The target was a NIPSNAP domain-containing protein from Paenibacillus.

Target sequence: MNKVFVEYRIDGEAREDYLQFMQSMGEGARFELYEGTDQPNLFVELWSGLDKEGYLRLKEERLNEETGPWAKLNGMVSGGKDKVHIWHFQKVR

Starting nanobody, numbered sequentially along its chain: QVQLQESGGGLVQAGGSLRLSCAVSGSGFYIFFTDWYRQAPGKQRELVASLSRGGYAGYADSVKGRFTITRDNAKNTVYLQMNSLKPEDTAVYYCHADDSDTGNYRDAEHYWGQGTQVTVSS

Modelled complex:
């Protein structure tokens, strides 16, 4: 089963707005959201069941759509969208 | 519903400043973001600045340090202060709001102002 990890750090001043935005998006069934236990405001989204084509579409949507909702989330990321890290992993075992 | 009215555009020389205003009116709604977009001739509309409901401001890289978005809640008005203007900033600037009567962003409706022209001469 392939996974996509999306990792970024949210600006501390944006934290409350970020969490409210993510809750209002209703995306809980599409991915799990984690925060670093020792790294406040470091978030990881875990997406399941995306093949290579799904991963590439997600990456394009997350980083390059100026009028989509993710452009606003990227504005909350410390260092901007260049610090939104997206990786596609294949299960090894 | 939400209505948006921009003002403050005009002609300015490079290095100058302008302040755009967006008056927000209407009732019975929940706005997640109030934003400024711009569209230069022959280009796609691009996000310039965004102000979240909680007041967090985000900016496009091309305007960081020069533009500031703010809100006056008493006047229901959002401002874009544009300093150190360049000819490349020439565009129609649009106020935008996403609003939902349910509080869910996925159900949000998108409202646009009519636009205000900003022209920066060299």
């Amino acid at each position: 089963m392939n996974k996509v990890f999306v990792e970024y750090r949210i600006d501390g001043e944006a934290r409350e707005d970020y969490l409210q935005f993510m809750q209002s998006m209703g995306e809980g069934a599409r991915f799990e959201l984690y925060e670093g236990t020792d790294q406040p405001n470091l978030f990881v989204e875990l997406w399941s069941g995306l093949d290579k084509e799904g991963y590439l579409r997600l990456k394009e949507e997350r980083l390059n759509e100026e009028t989509g909702p993710w452009a606003k989330l990227n504005g909350m990321v410390s260092g901007g969208k260049d610090k939104v890290h997206i990786w596609h992993f294949q299960k090894v075992r | 519903q939400v209505q948006l009215q921009e003002s403050g555009g005009g002609l300015v020389q490079a290095g100058g400043s302008l302040r755009l205003s967006c008056a927000v009116s209407g009732s019975g709604f929940y706005i997640f973001f109030t934003d400024w977009y711009r569209q230069a001739p022959g280009k796609q509309r691009e996000l310039v600045a965004s102000l979240s409901r909680g007041g967090y401001a985000g900016y496009a890289d091309s305007v960081k340090g020069r533009f500031t978005i703010t809100r006056d809640n008493a006047k229901n008005t959002v401002y874009l202060q544009m300093n150190s203007l360049k000819p490349e900033d020439t565009a129609v600037y649009y106020c935008h709001a996403d609003d939902s009567d349910t509080g869910n962003y996925r159900d949000a409706e998108h409202y646009w102002g009519q636009g205000t022209q900003v022209t920066v001469s060299s």

All structures and binding outcomes here were computed, and none was tested by experiment.

## Trial 1

Our model estimated that G54->L with N104->P greatly diminished binding relative to the starting design. In CDR2, G54 had made a backbone hydrogen bond to the target's D17, while N104 in CDR3 had only grazed the target's S24. The mutant had no reliable pose. Both mutations restrict the backbone, but their effects could not be separated.

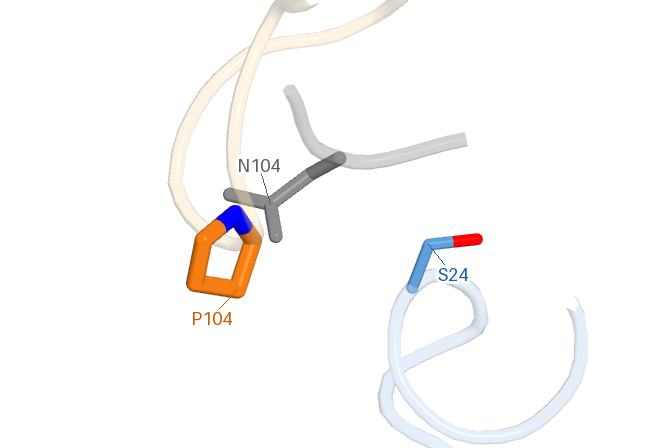
N104->P near the target's S24, overlaid on the earlier pose, with the old side chain gray, the new one orange and the target blue. Dashes in these pictures mark polar contacts in a single prediction; some don't hold up in repeat predictions, and the text doesn't count them.

## Trial 2

Predicted affinity after G54->A alone was reduced, and the pose became uncertain. Alanine adds only a methyl group, so the hydrogen bond to the target's D17 probably depended on a close approach or a backbone shape that glycine allows. The starting nanobody remained the working design.

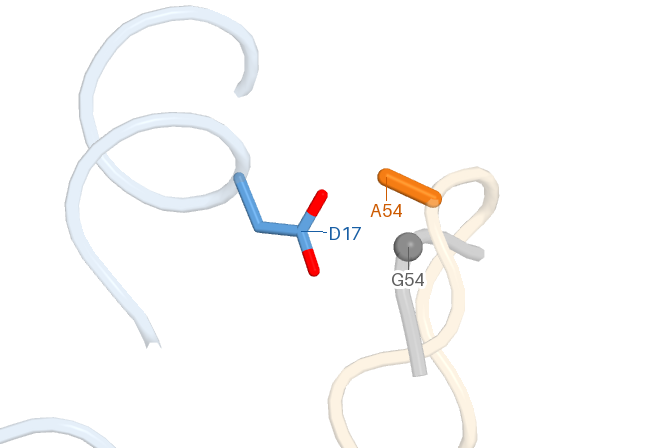
G54->A beside the target's D17.

## Trial 3

The next mutant combined F33->S and G54->Y; its predicted binding fell sharply, with no dependable pose. F33 in CDR1 had packed against the target's F21, K72 and M76, a largely nonpolar surface that serine is too small to cover. Tyrosine also put a ring where even alanine had been costly.

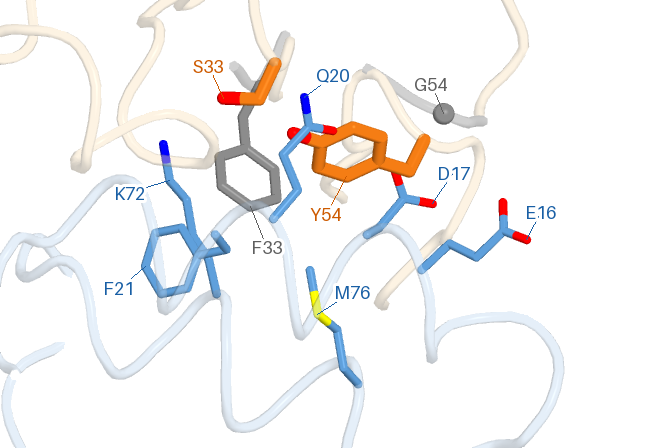
G54->Y and F33->S on the earlier pose, with the target's D17, F21, K72 and M76.

## Trial 4

F32->E with D98->Y was estimated to weaken binding greatly. F32 had rested on the target's S24, and D98 in CDR3 had formed a salt bridge with the target's K72. No trustworthy pose emerged. Losing the aromatic contact, the charge pair or both could have been responsible.

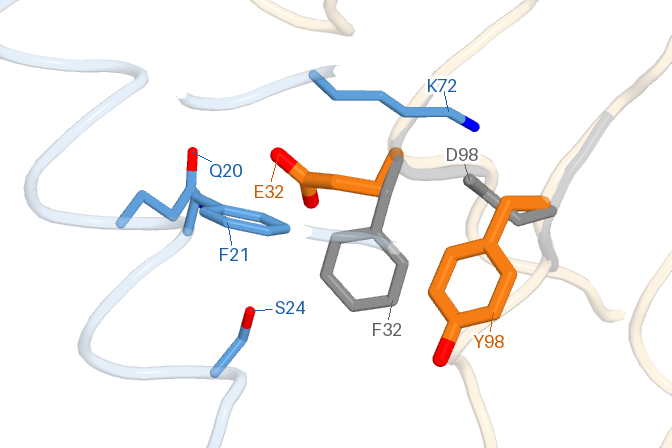
D98->Y and F32->E on the earlier pose, near the target's F21, S24 and K72.

## Trial 5

After F33->M, R53->E, D98->E and R106->K, predicted affinity was lower and the pose unresolved. Three mutations were conservative, though they altered side chains touching the target: F33 at F21, D98 at K72, and R106 at M25 and E27. R53->E placed an acid near the target's acidic D17, possibly causing repulsion. No single cause could be assigned.

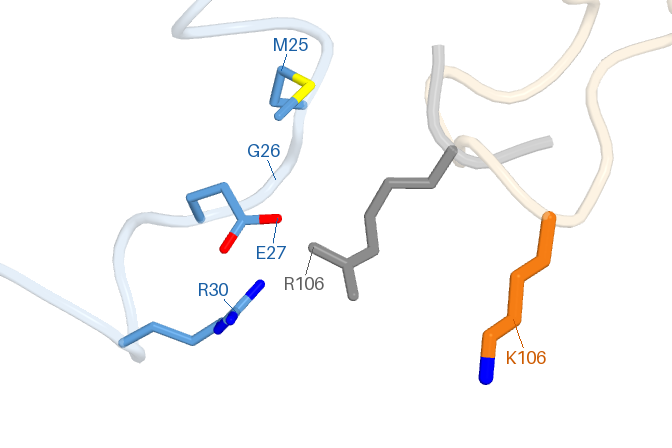
R106->K on the earlier pose, near the target's M25, E27 and R30.

## Trial 6

This mutant carried D35->H, D98->N, G103->T and Y105->R; modelled binding dropped steeply, without a settled pose. Both acids that had paired with the target's K72 were gone. So was the Y105 ring, which had lain against the target's F21, S24, M25 and P69, a mostly nonpolar patch probably ill suited to arginine. G103 had scarcely reached the target.

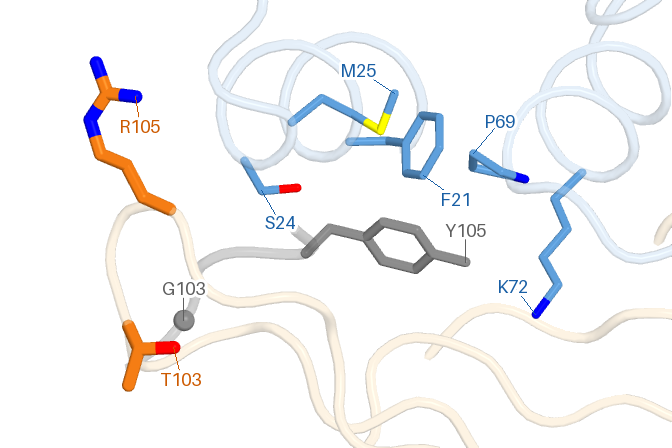
Y105->R and G103->T on the earlier pose, with the target's F21, S24, M25 and P69.

## Trial 7

Our model estimated that G55->L with G58->S boosted binding. Both sat in CDR2. Leucine at 55 only brushed the target's D17, as glycine had, but S58 now packed against the target's G75. A glycine in a helix leaves room for a neighboring side chain, so serine may have filled a small gap, although it was not tested alone. This became the working design.

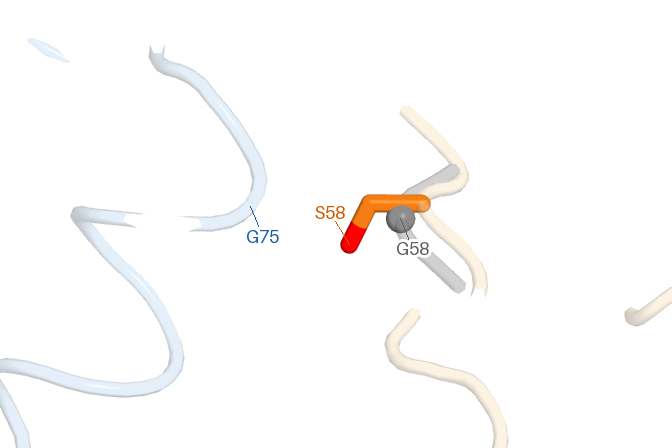
G58->S beside the target's G75.

## Trial 8

Predicted affinity after F33->I and R106->H was far below that of the working design, and the pose was unclear. Isoleucine is hydrophobic, but its short, branched shape may not have spanned the target's F21, K72 and M76 as the ring had. Histidine also shortened the side chain that had reached the target's M25.

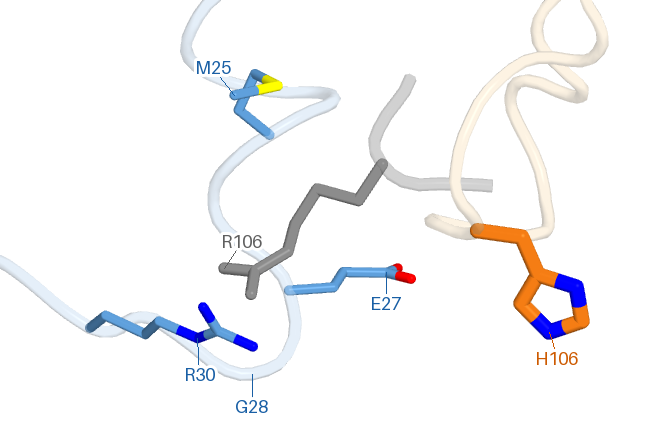
R106->H on the earlier pose, near the target's M25, E27, G28 and R30.

## Trial 9

Y30->S, Y56->I, G103->D and R106->Q came together; predicted binding was much weaker, with no credible pose. Y30 had hydrogen-bonded to the target's Q20. Y56 had hydrogen-bonded to the target's D11 while covering D11, E13, A14 and M76. Isoleucine offers neither a hydroxyl nor a flat face, making it a plausible but unproven culprit.

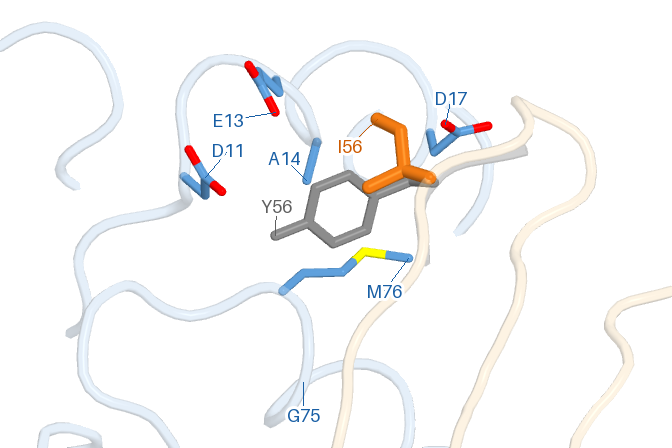
Y56->I on the earlier pose, among the target's D11, E13, A14 and M76.

## Trial 10

N104->Y with R106->K was estimated to strengthen binding. Where asparagine had grazed the target's S24, tyrosine packed against it, while K106 gave up arginine's contact with the target's M25. The added ring seemed the likelier source of the gain, though the pair was not separated. Both mutations entered the working design.

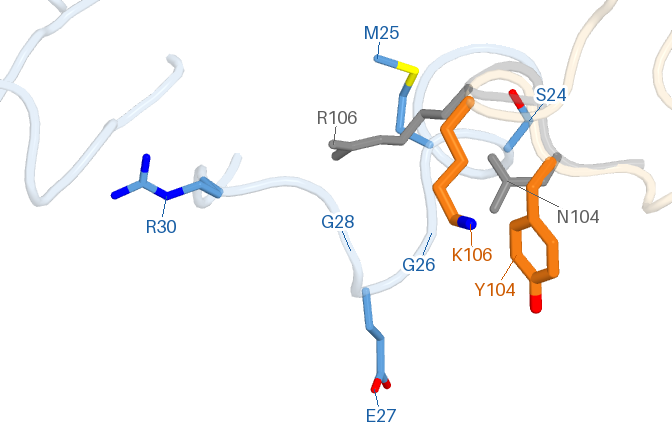
R106->K and N104->Y beside the target's S24, M25, G26 and E27.

## Trial 11

With F33->E alone, predicted affinity was greatly reduced and no firm pose remained. Glutamate might have paired with the target's K72, but it also brought a charge against the nonpolar F21 and M76. This single mutation suggested that the site needed the ring's packing more than another acid.

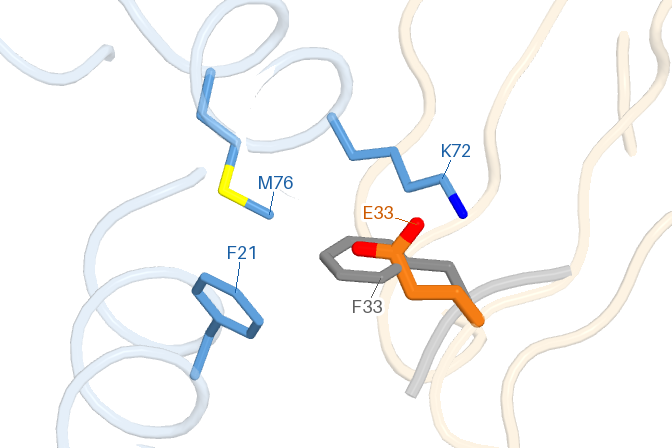
F33->E on the earlier pose, facing the target's F21, K72 and M76.

## Trial 12

The mutant bore S52->Y, Y56->R, H96->Y and Y104->E; computed binding declined severely, and its placement was unreliable. In CDR2, little S52 had hydrogen-bonded to the target's D17, where tyrosine may have been too bulky. H96 had lightly touched the target's K72. The rings at 56 and 104 were also lost, and arginine near the target's acidic D11 and E13 did not rescue the combination.

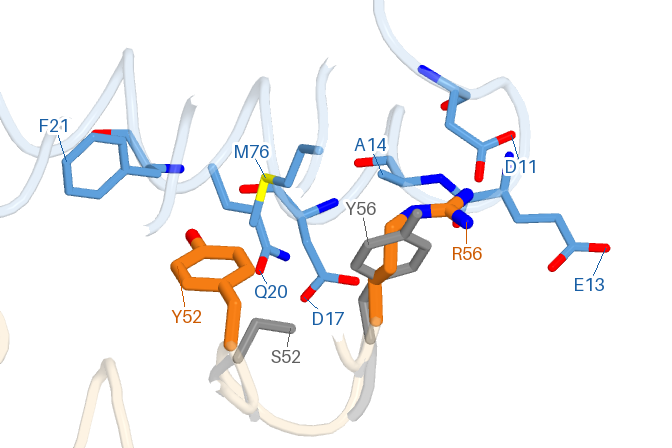
Y56->R and S52->Y on the earlier pose, near the target's D11, E13, D17 and M76.

## Trial 13

Our model estimated that G28->S, F29->S, L55->G and Y104->R together diminished binding. Binder positions 28 and 29 made no lasting contact before or after, and G55 just brushed the target's D17. R104 only skimmed the target's S24, consistent with a ring fitting better there. Elsewhere, Y30 gained packing on the target's Q20, but F33 lost the target's M76 and framework residue W112 lost the target's T67.

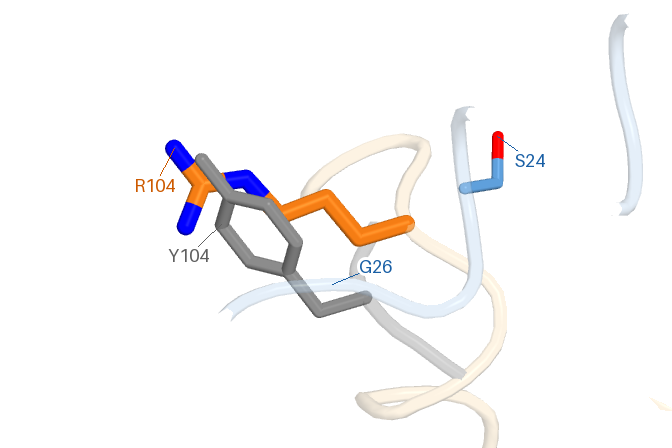
Y104->R beside the target's S24 and G26.

## Trial 14

Predicted affinity after F32->Q, D35->V, D98->N and Y105->H was much lower, with the pose in doubt. As in trial 6, both salt bridges to the target's K72 were removed along with Y105. Histidine is smaller and more polar, and may have covered the target's F21, M25 and P69 poorly. The F32 ring on the target's S24 went too, so the cause stayed ambiguous.

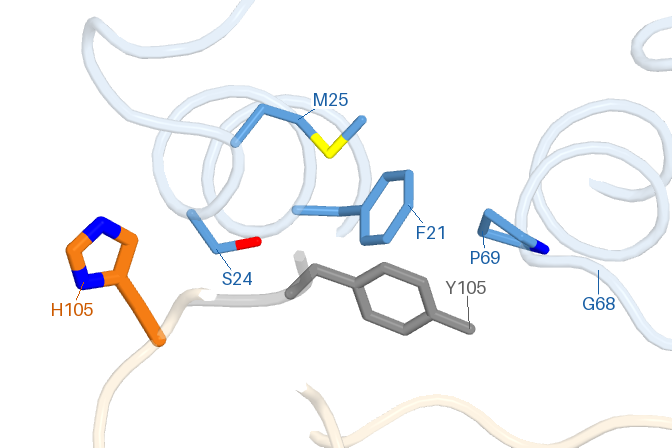
Y105->H on the earlier pose, with the target's F21, S24, M25 and P69.

## Trial 15

This mutant combined D35->S, S50->N, K106->R and H110->S; predicted binding was enhanced. Position 35 lost its salt bridge to the target's K72, but N50 and framework Y37 now packed against that lysine, and H96 hydrogen-bonded to it. With D98 still present, neutral partners apparently could replace one acid. The restored R106 lightly touched the target from S24 to G28, and position 110 stayed out of contact. All four mutations joined the working design, with no way to apportion the gain.

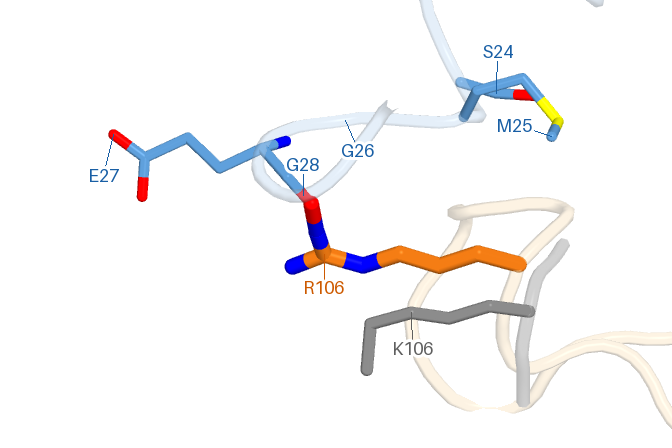
K106->R alongside the target's residues S24 to G28.

## Trial 16

I31->L was estimated to improve binding, and it was carried forward. Neither side chain at this CDR1 position made steady contact with the target, so contacts did not explain the gain. An indirect effect on neighboring F32 and F33 was one possibility.

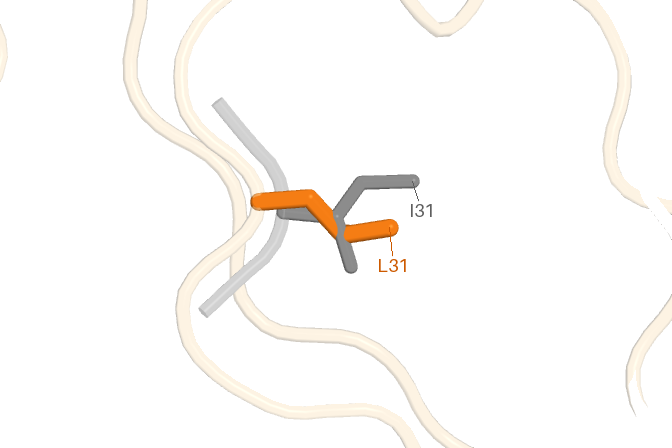
I31->L, with no target residue close enough to be drawn.

## Trial 17

After N50->G, G54->E, Y56->D and Y105->H, predicted affinity was greatly reduced, with no convincing pose. The new acids in CDR2 would have faced the target's D11, E13 and D17, inviting repulsion. The mutant also gave up glycine at 54, both tyrosines and the N50 side chain that had packed on the target's K72. Any of these could have contributed.

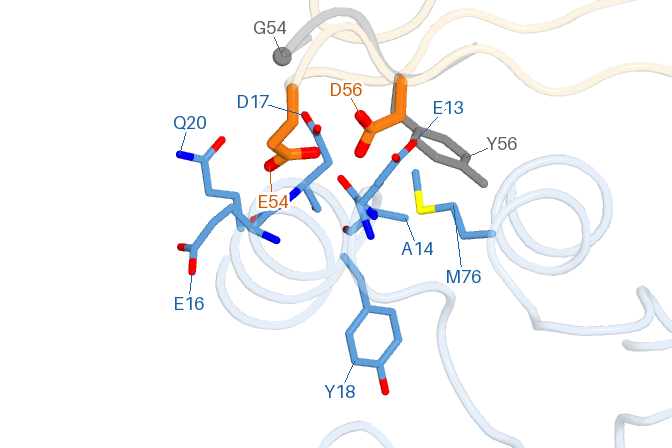
Y56->D and G54->E on the earlier pose, near the target's E13, A14, D17 and M76.

## What the target wants

The best design came from trial 16. It had a confidently modelled interface and was predicted to bind far better than the start, carrying I31->L, D35->S, S50->N, G55->L, G58->S, N104->Y and H110->S.

Final sequence: QVQLQESGGGLVQAGGSLRLSCAVSGSGFYLFFTSWYRQAPGKQRELVANLSRGLYASYADSVKGRFTITRDNAKNTVYLQMNSLKPEDTAVYYCHADDSDTGYYRDAESYWGQGTQVTVSS

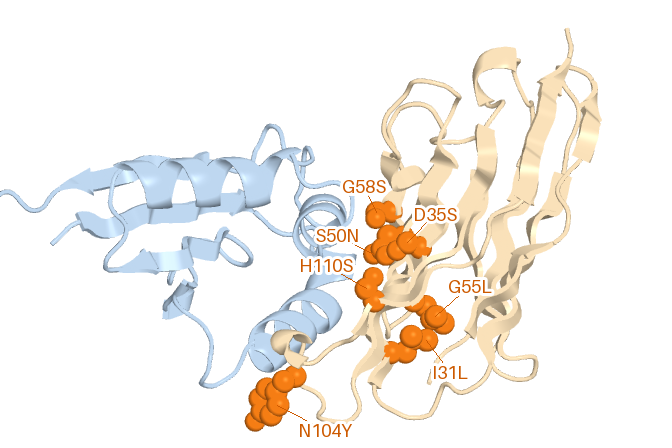
The final complex, with the target pale blue, the binder pale orange and side chains that differ from the start as orange spheres.

The predictions favor aromatic side chains over the target's helices: F33 on F21, K72 and M76; Y105 on F21, M25 and P69; and F32 and Y104 on S24. Y56 adds both packing on the target's A14 and M76 and a hydrogen bond to its D11. Of these positions, only 33 was tested alone.

They also favor surrounding the target's K72 with one acid, D98, and the neutral polar residues S35, N50 and H96. Small residues suit the target's D17, met by S52 and G54, and its G75, met by S58. Framework residues Y37, L47 and W112 extend the interface over the target's E66, T67 and A71, although none was varied. Leucine is preferred at binder position 31 despite making no steady contact.

The clearest things to avoid, by these predictions, are any side chain at binder position 54 and an acid in place of F33. Combined mutations also argue, less directly, against replacing Y56, D98 or Y105, and against adding acids opposite the target's D11, E13 and D17.